A Minibinder at the Strand Surface of CheW

A leucine stands out from a β-strand of the chemotaxis protein CheW from Litoribrevibacter, in a site that mixes aliphatic and polar side chains. The binder considered here is a 63-residue miniprotein modelled against that surface.

Target sequence: MAENNSDGQWLSFIIADECYVHDVTYIKSIVLYDVPQEVPGAIDGMEGILNVRGEAISIFSGRRVLGIPAGEPNDQWRIILFDYPGGSFGIIVDAVDSLVNFSERDIDRNSQQSESELIQGTIHFDQRLMIVLDCGKACVRWLNE

Starting binder: RRRRRRREADRVLAVAKRSNGQYAFLIEDPEGTEVPFPVQARPGETEEEAARRALREFRRQRQ

Computed backbone of the complex, before any changes:
């Protein structure tokens, strides 16, 4: 079942001048950046909550979850809203770039045994190095623990 | 925020075509929300024609 040869659709985006890609399957939408409401006891990487259509959505910083220093918000910043079966959350990114197609088979997966499941590997696309992320593994697990 | 209430049309920001013939459009609404929107390519249809059809379908589904 997982052996089909279909290429996937990926959203490319920017965090701290590096290009990242994420599978679009569970991306519901991308909204303009707004300052999340801080909550007491927030998990590391969590900026706070935004109310989207009456639902409180946990918002994480892409920079913080990647261990990158904070940046200055600007009008290019976006929040990618994910809607996974296990929960919904948002990720702040510096900019959204485009859509790209490639197969998971094209991903250069490192044999590194990192405890983090956020970074899946790299791919060269259009002569650029892109970092493949799976935000669902990192954030949905926290929300469901 | 009041400046974002003008009646701007939805627009396509990006496009990709899968090997199975399906387009993926990234459509921006007047509020600045971007939505991935798949559309099956039709024989003889140009990318521009497919984009216009995707926008019509997107608007129809947004009640």
């Amino acid at each position: 079942m997982a052996e089909n040869n279909s290429d996937g659709q990926w959203l490319s985006f920017i965090i701290a001048d590096e290009c990242y890609v994420h599978d679009v399957t569970y991306i519901k939408s991308i909204v303009l950046y707004d300052v999340p409401q801080e909550v007491p006891g927030a998990i590391d990487g969590m900026e706070g909550i935004l109310n989207v259509r009456g639902e409180a959505i946990s918002i994480f910083s892409g920079r913080r979850v990647l261990g990158i220093p904070a940046g200055e918000p600007n009008d290019q910043w976006r929040i990618i809203l994910f809607d996974y079966p296990g929960g919904s959350f948002g990720i702040i990114v510096d900019a959204v770039d485009s859509l790209v197609n490639f197969s998971e088979r094209d991903i250069d997966r490192n044999s590194q045994q990192s405890e983090s499941e956020l970074i899946q590997g790299t791919i060269h696309f259009d002569q650029r190095l892109m970092i493949v992320l799976d935000c669902g593994k990192a954030c949905v697990r926290w929300l469901n623990e | 925020r009041r400046r974002r209430r003008r009646r701007e049309a939805d627009r396509v920001l990006a496009v990709a075509k899968r090997s199975n013939g399906q387009y993926a459009f990234l459509i921006e609404d007047p509020e600045g929300t971007e939505v991935p929107f798949p559309v099956q390519a039709r024989p003889g249809e140009t990318e521009e024609e497919a984009a216009r059809r995707a926008l019509r379908e997107f608007r129809r589904q947004r009640q």

At the start, binder A16 and L26 rest against that leucine, target L99, while binder R18 and A24 lie against target Q9. Hydrogen bonds join binder S19 to target D7, the backbone of binder K17 to target N101, and the backbones of binder E34 and target I30. All structures and effects come from comparing computed models, and none is measured. Each candidate carries mutations in the binder and is judged against the incumbent, the best design so far.

1. The first candidate combines E28→D, at a second-strand position with no lasting target contact, and E34→L, on the third strand against target I30. The predicted effect is negative, and the starting design stays. The candidate cannot be placed reliably on the target, so no contacts show which mutation is responsible.

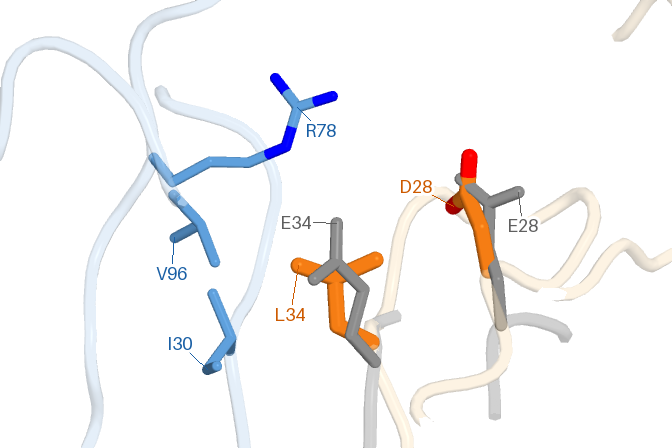
E34→L and E28→D, with old side chains in gray, new ones in orange, and target I30, R78 and V96 in blue. These views use one predicted model apiece and draw its polar contacts as dashes; the discussion ignores those that don't recur across predictions.

2. R18→A removes a first-strand arginine from target Q9, and E34→L again replaces the glutamate at target I30. The modelled interaction gets much stronger, and this candidate becomes the incumbent. A18 only grazes target D7, Q9 and N101, while L34 keeps the backbone hydrogen bond and nestles against both I30 and V96. Binder A16 also gains target V100, and binder P36 gains target V24. Leucine plausibly suits an aliphatic patch better than a carboxylate does, and alanine may let the first strand settle, but their contributions cannot be separated.

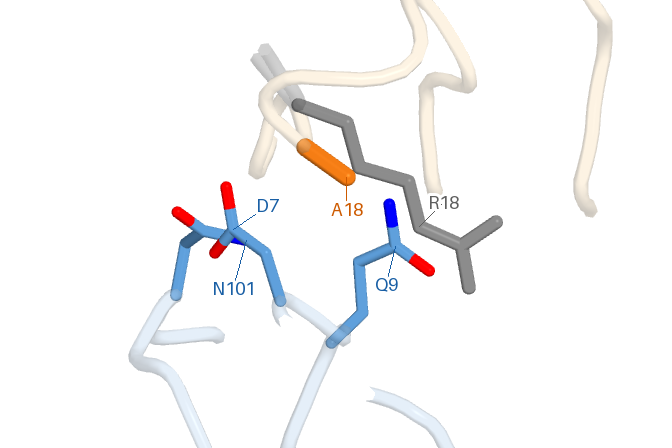
R18→A beside target D7, Q9 and N101.

3. On the second strand, Q22→P alters a residue whose backbone hydrogen-bonds to target Q9, and D29→W one that brushes target R53. The pair is expected to hurt greatly and is dropped. P22 retains the bond, but W29 finds no steady partner and binder P36 loses target V24. Proline may strain the strand, and the tryptophan appears to add bulk without adding interface.

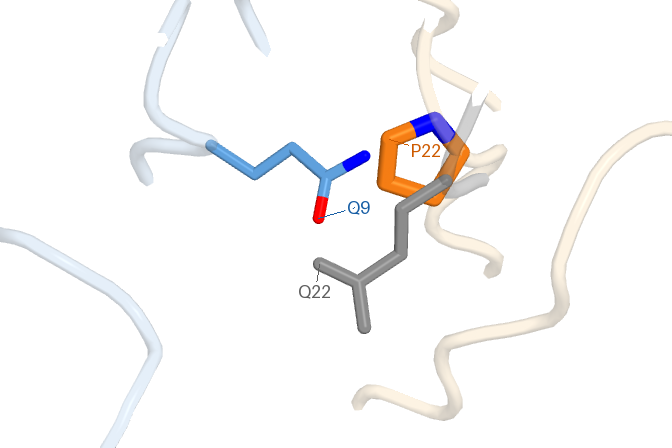
Q22→P with target Q9.

4. K17→S and F25→I change strand residues that lightly touch target N101 and L99, respectively. The result is computed to be highly unfavorable, so the incumbent stands. S17 makes a backbone hydrogen bond to N101, I25 stays marginal, and binder A18 comes against target Q9 while P36 leaves target V24. These contacts do not readily explain so large a decline.

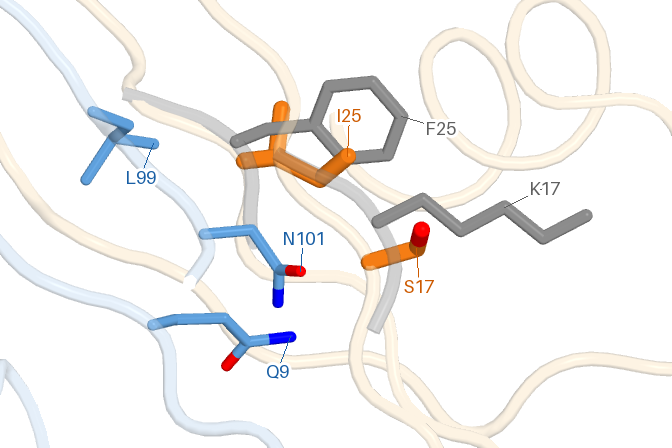
K17→S and F25→I near target Q9, L99 and N101.

5. R2→L lies in the N-terminal loop, which has no steady contact here, and A24→H enlarges a second-strand residue resting on target Q9. Predicted binding is essentially unchanged, and neither mutation is kept. L2 remains unengaged, whereas H24 hydrogen-bonds to Q9 and reaches target V24. There seems to be room for a larger polar group, though the cost of taking it out of water may offset the new bond.

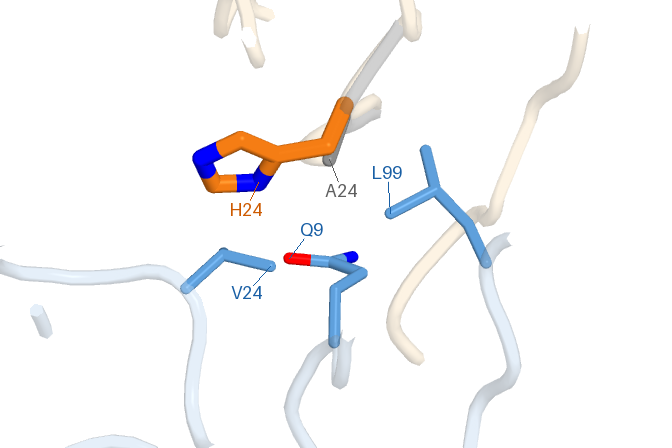
A24→H with target Q9, V24 and L99.

6. E31→Y changes a loop residue that skims target L32, and L34→I reshapes the side chain on target I30 and V96. The computed effect is neutral, leaving the incumbent in place. Y31 is as peripheral as the glutamate was. I34 preserves the backbone bond and the packing at I30 but gives up V96, which suggests that either aliphatic isomer can serve.

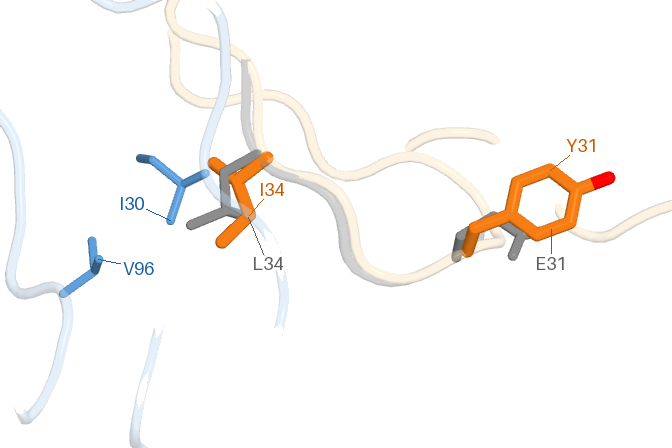
L34→I and E31→Y, shown with target I30 and V96.

7. F25→L and L26→M alter second-strand neighbors at target L99, which F25 grazes and L26 presses against. Together they are predicted to impair binding severely, and both are discarded. No dependable bound arrangement emerges. A flexible methionine may fit L99 less well, or the binder's fold may need the phenylalanine, but both ideas are conjecture.

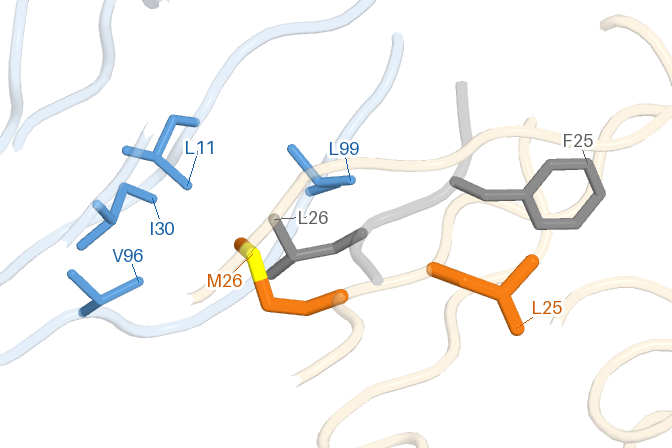
L26→M and F25→L with target L11, I30, V96 and L99.

8. V15→I extends a first-strand residue at the fringe of target L99, and P36→Q replaces a third-strand proline seated on target V24 and I27. The modelled interaction gets far weaker, and the incumbent remains. The candidate's position on the target is uncertain. A polar amide would plausibly be a poor substitute for a compact ring on this nonpolar patch, although V15→I may share the blame.

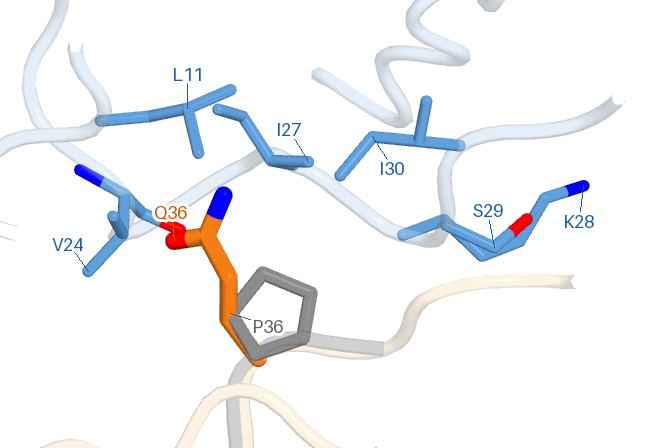
P36→Q, with the variant laid onto the earlier design's pose, among target L11, V24, I27, K28, S29 and I30.

9. T33→F puts an aromatic ring where threonine lightly meets target S29, I30, V31 and R53, and L34→I again changes the leucine on I30 and V96. The combination is computed to be unfavorable and is not retained. F33 lies against S29, V31 and R53, but I34 loses V96, and binder A16 and P36 lose target V100 and V24, respectively. Since I34 is tolerated in candidate 6, the ring is the likelier cause, perhaps by shifting the binder off its other contacts.

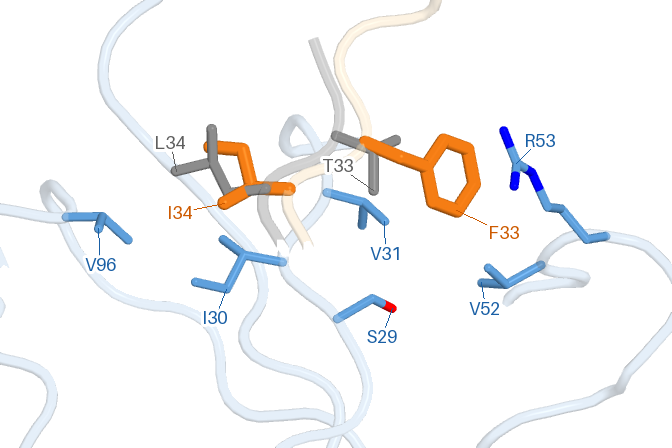
T33→F and L34→I alongside target S29, I30, V31, V52, R53 and V96.

10. A18→R restores arginine where alanine grazes target D7, Q9 and N101, while P36→L replaces the proline on target V24 and I27. The predicted effect is strongly negative, and the candidate is set aside. It has no trustworthy placement from which to read contacts. Both replacements of P36 accompany large losses, hinting that the ring's shape matters beyond its hydrophobicity, but the returning arginine could also account for this one.

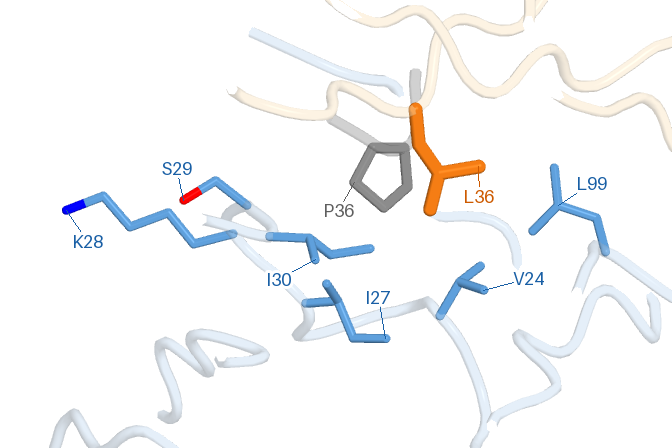
P36→L near target V24, I27, K28, S29, I30 and L99.

11. A14→S adds a hydroxyl to a first-strand residue just touching target S98 and L99, and V39→L enlarges a third-strand residue with no regular target contact. This pair is predicted to improve binding, and the candidate takes over as incumbent. S14 sits against S98 and L99 and hydrogen-bonds to the L99 backbone. L39 stays out of the interface, and binder P36 loses target V24. A small hydroxyl satisfying an exposed backbone group is the likeliest explanation, though an indirect contribution from L39 is possible.

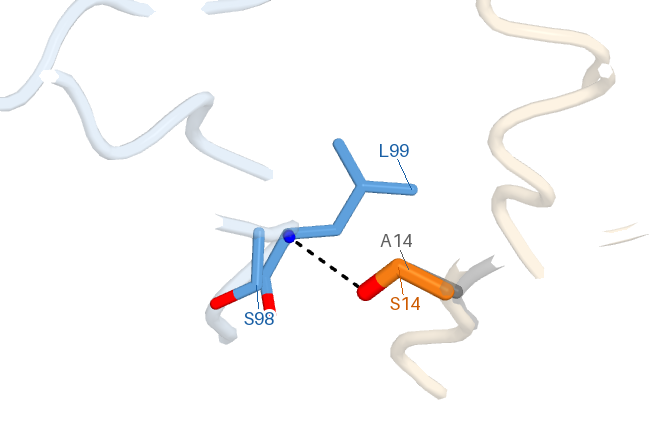
A14→S beside target S98 and L99.

12. R2→L and N20→S affect loop residues, neither in steady contact with the target. The modelled interaction holds about level, and the incumbent is retained. L2 stays free, S20 brushes target D7, and binder A18 moves against D7. These peripheral contacts seem to be worth little.

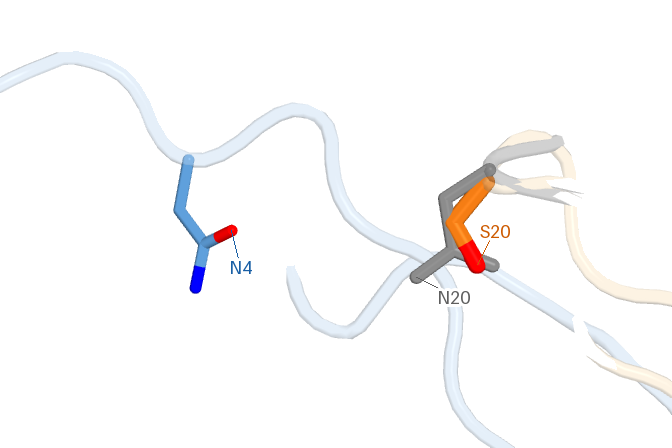
N20→S with target N4.

13. N20→S returns with A9→E, at another loop position lacking a target partner. No appreciable change in binding is expected, and neither mutation is adopted. E9 engages nothing on the target, and binder S20 and A18 approach target D7 as before. The repeat suggests that asparagine and serine are interchangeable at position 20.

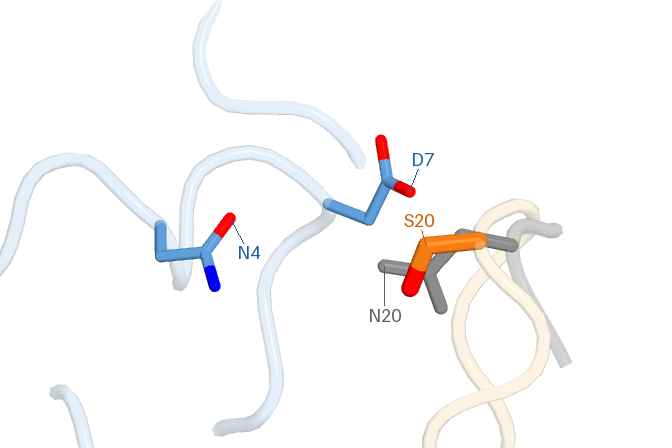
N20→S with target N4 and D7.

14. R1→N and R2→L remove two positive charges from the binder's N-terminus, where neither arginine holds on to the target. The predicted effect is negligible, so the incumbent continues. The new residues are equally detached, and this end of the chain probably plays little part in recognition.

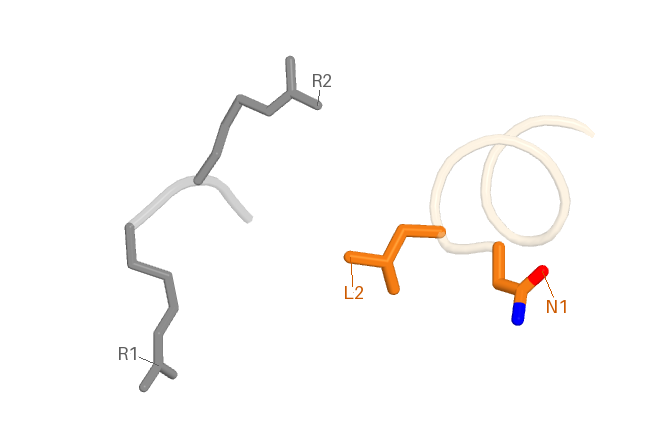
R1→N and R2→L, with the old binder laid onto the new pose and no target residue close enough to draw.

15. S19→V replaces a loop serine that hydrogen-bonds to target D7 through both backbone and side chain, and N20→L replaces its unengaged neighbor. The mutations are expected to hurt and are not carried forward. V19 has no persistent contact, and L20 merely skims D7. Valine offers no side-chain donor to a carboxylate, so loss of this polar anchor is the probable cause.

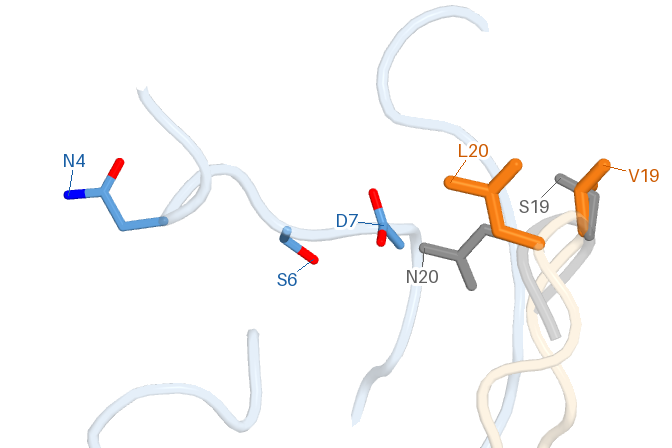
S19→V and N20→L near target N4, S6 and D7.

16. A16→L enlarges the first-strand alanine on target L99 and V100, and S19→N changes the serine bonded to target D7. Predicted binding is heavily impaired, and the incumbent stays. L16 spreads across target Q9, L99, V100 and N101, and binder P36 gains target I30. However, N19 leaves D7 for a faint contact with target N5, and binder S14 loses both target S98 and its bond to the L99 backbone. The leucine may wedge the strands apart, and asparagine, though polar, may lack the geometry that D7 requires.

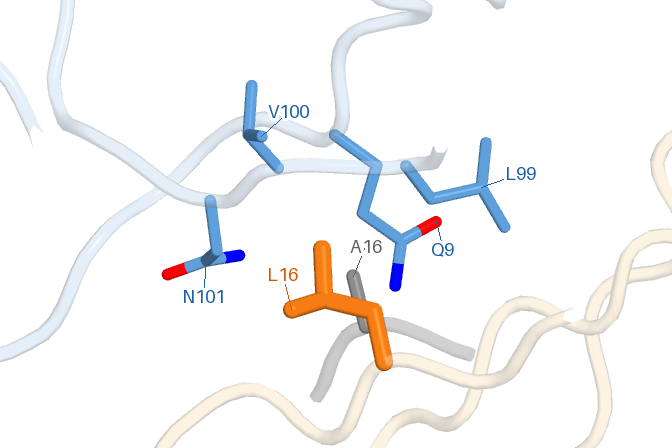
A16→L among target Q9, L99, V100 and N101.

17. A18→E places a carboxylate where alanine lightly meets target D7, Q9 and N101, and Y23→V shrinks a second-strand residue at the edge of Q9. The pair is computed to be very unfavorable and is rejected. E18 lies against all three target residues and hydrogen-bonds to Q9 and N101, V23 remains marginal, and binder Q22 loses its backbone bond to Q9. Glutamate may be repelled by D7 or compete for Q9, while removing the tyrosine could disturb the binder's own sheet.

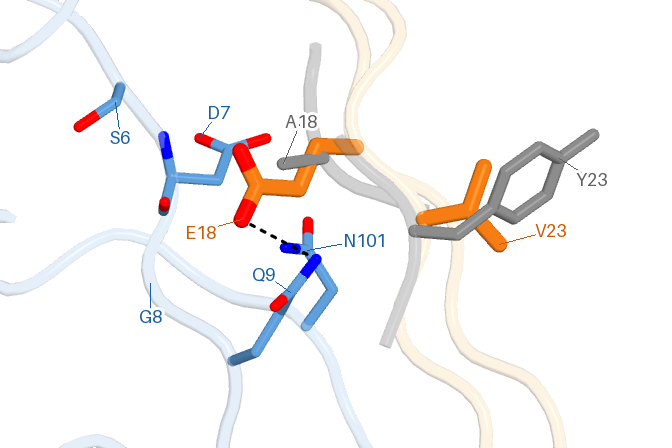
A18→E and Y23→V with target S6, D7, G8, Q9 and N101.

The best design overall is candidate 11, which carries A14→S, R18→A, E34→L and V39→L. It is predicted to bind far better than the starting design, and its interface is modelled with confidence.

Final binder: RRRRRRREADRVLSVAKASNGQYAFLIEDPEGTLVPFPLQARPGETEEEAARRALREFRRQRQ

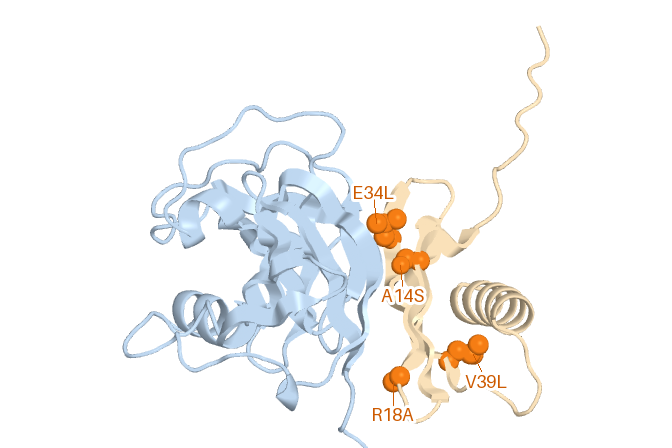
The whole final complex, with the target in pale blue, the binder in pale orange, and side chains that differ from the start as orange spheres.

The predictions favor a binder that covers this target's aliphatic surface with closely fitting nonpolar side chains: A16 on target L99 and V100, L26 on L99, and P36 on I27. Binder position 34 pairs its backbone with target I30 and accepts isoleucine or leucine, the latter also reaching V96. Around this core, the favored polar contacts are short ones, from binder S14 to the backbone of target L99, from S19 to target D7, and from the Q22 backbone to target Q9. Alanine is favored at binder position 18, while position 24 accepts alanine or histidine against Q9.

Because the mutations come in pairs, the cautions are inferences. The models disfavor bulk at binder positions 16 and 33, long charged side chains at 18, and replacement of S19 or P36. Changes at 22, 23, 25 and 26 on the second strand also accompany large losses, whereas those tried in the N-terminal loop make little difference. Above all, the predictions argue against a larger side chain that gains contacts of its own while established ones are lost elsewhere.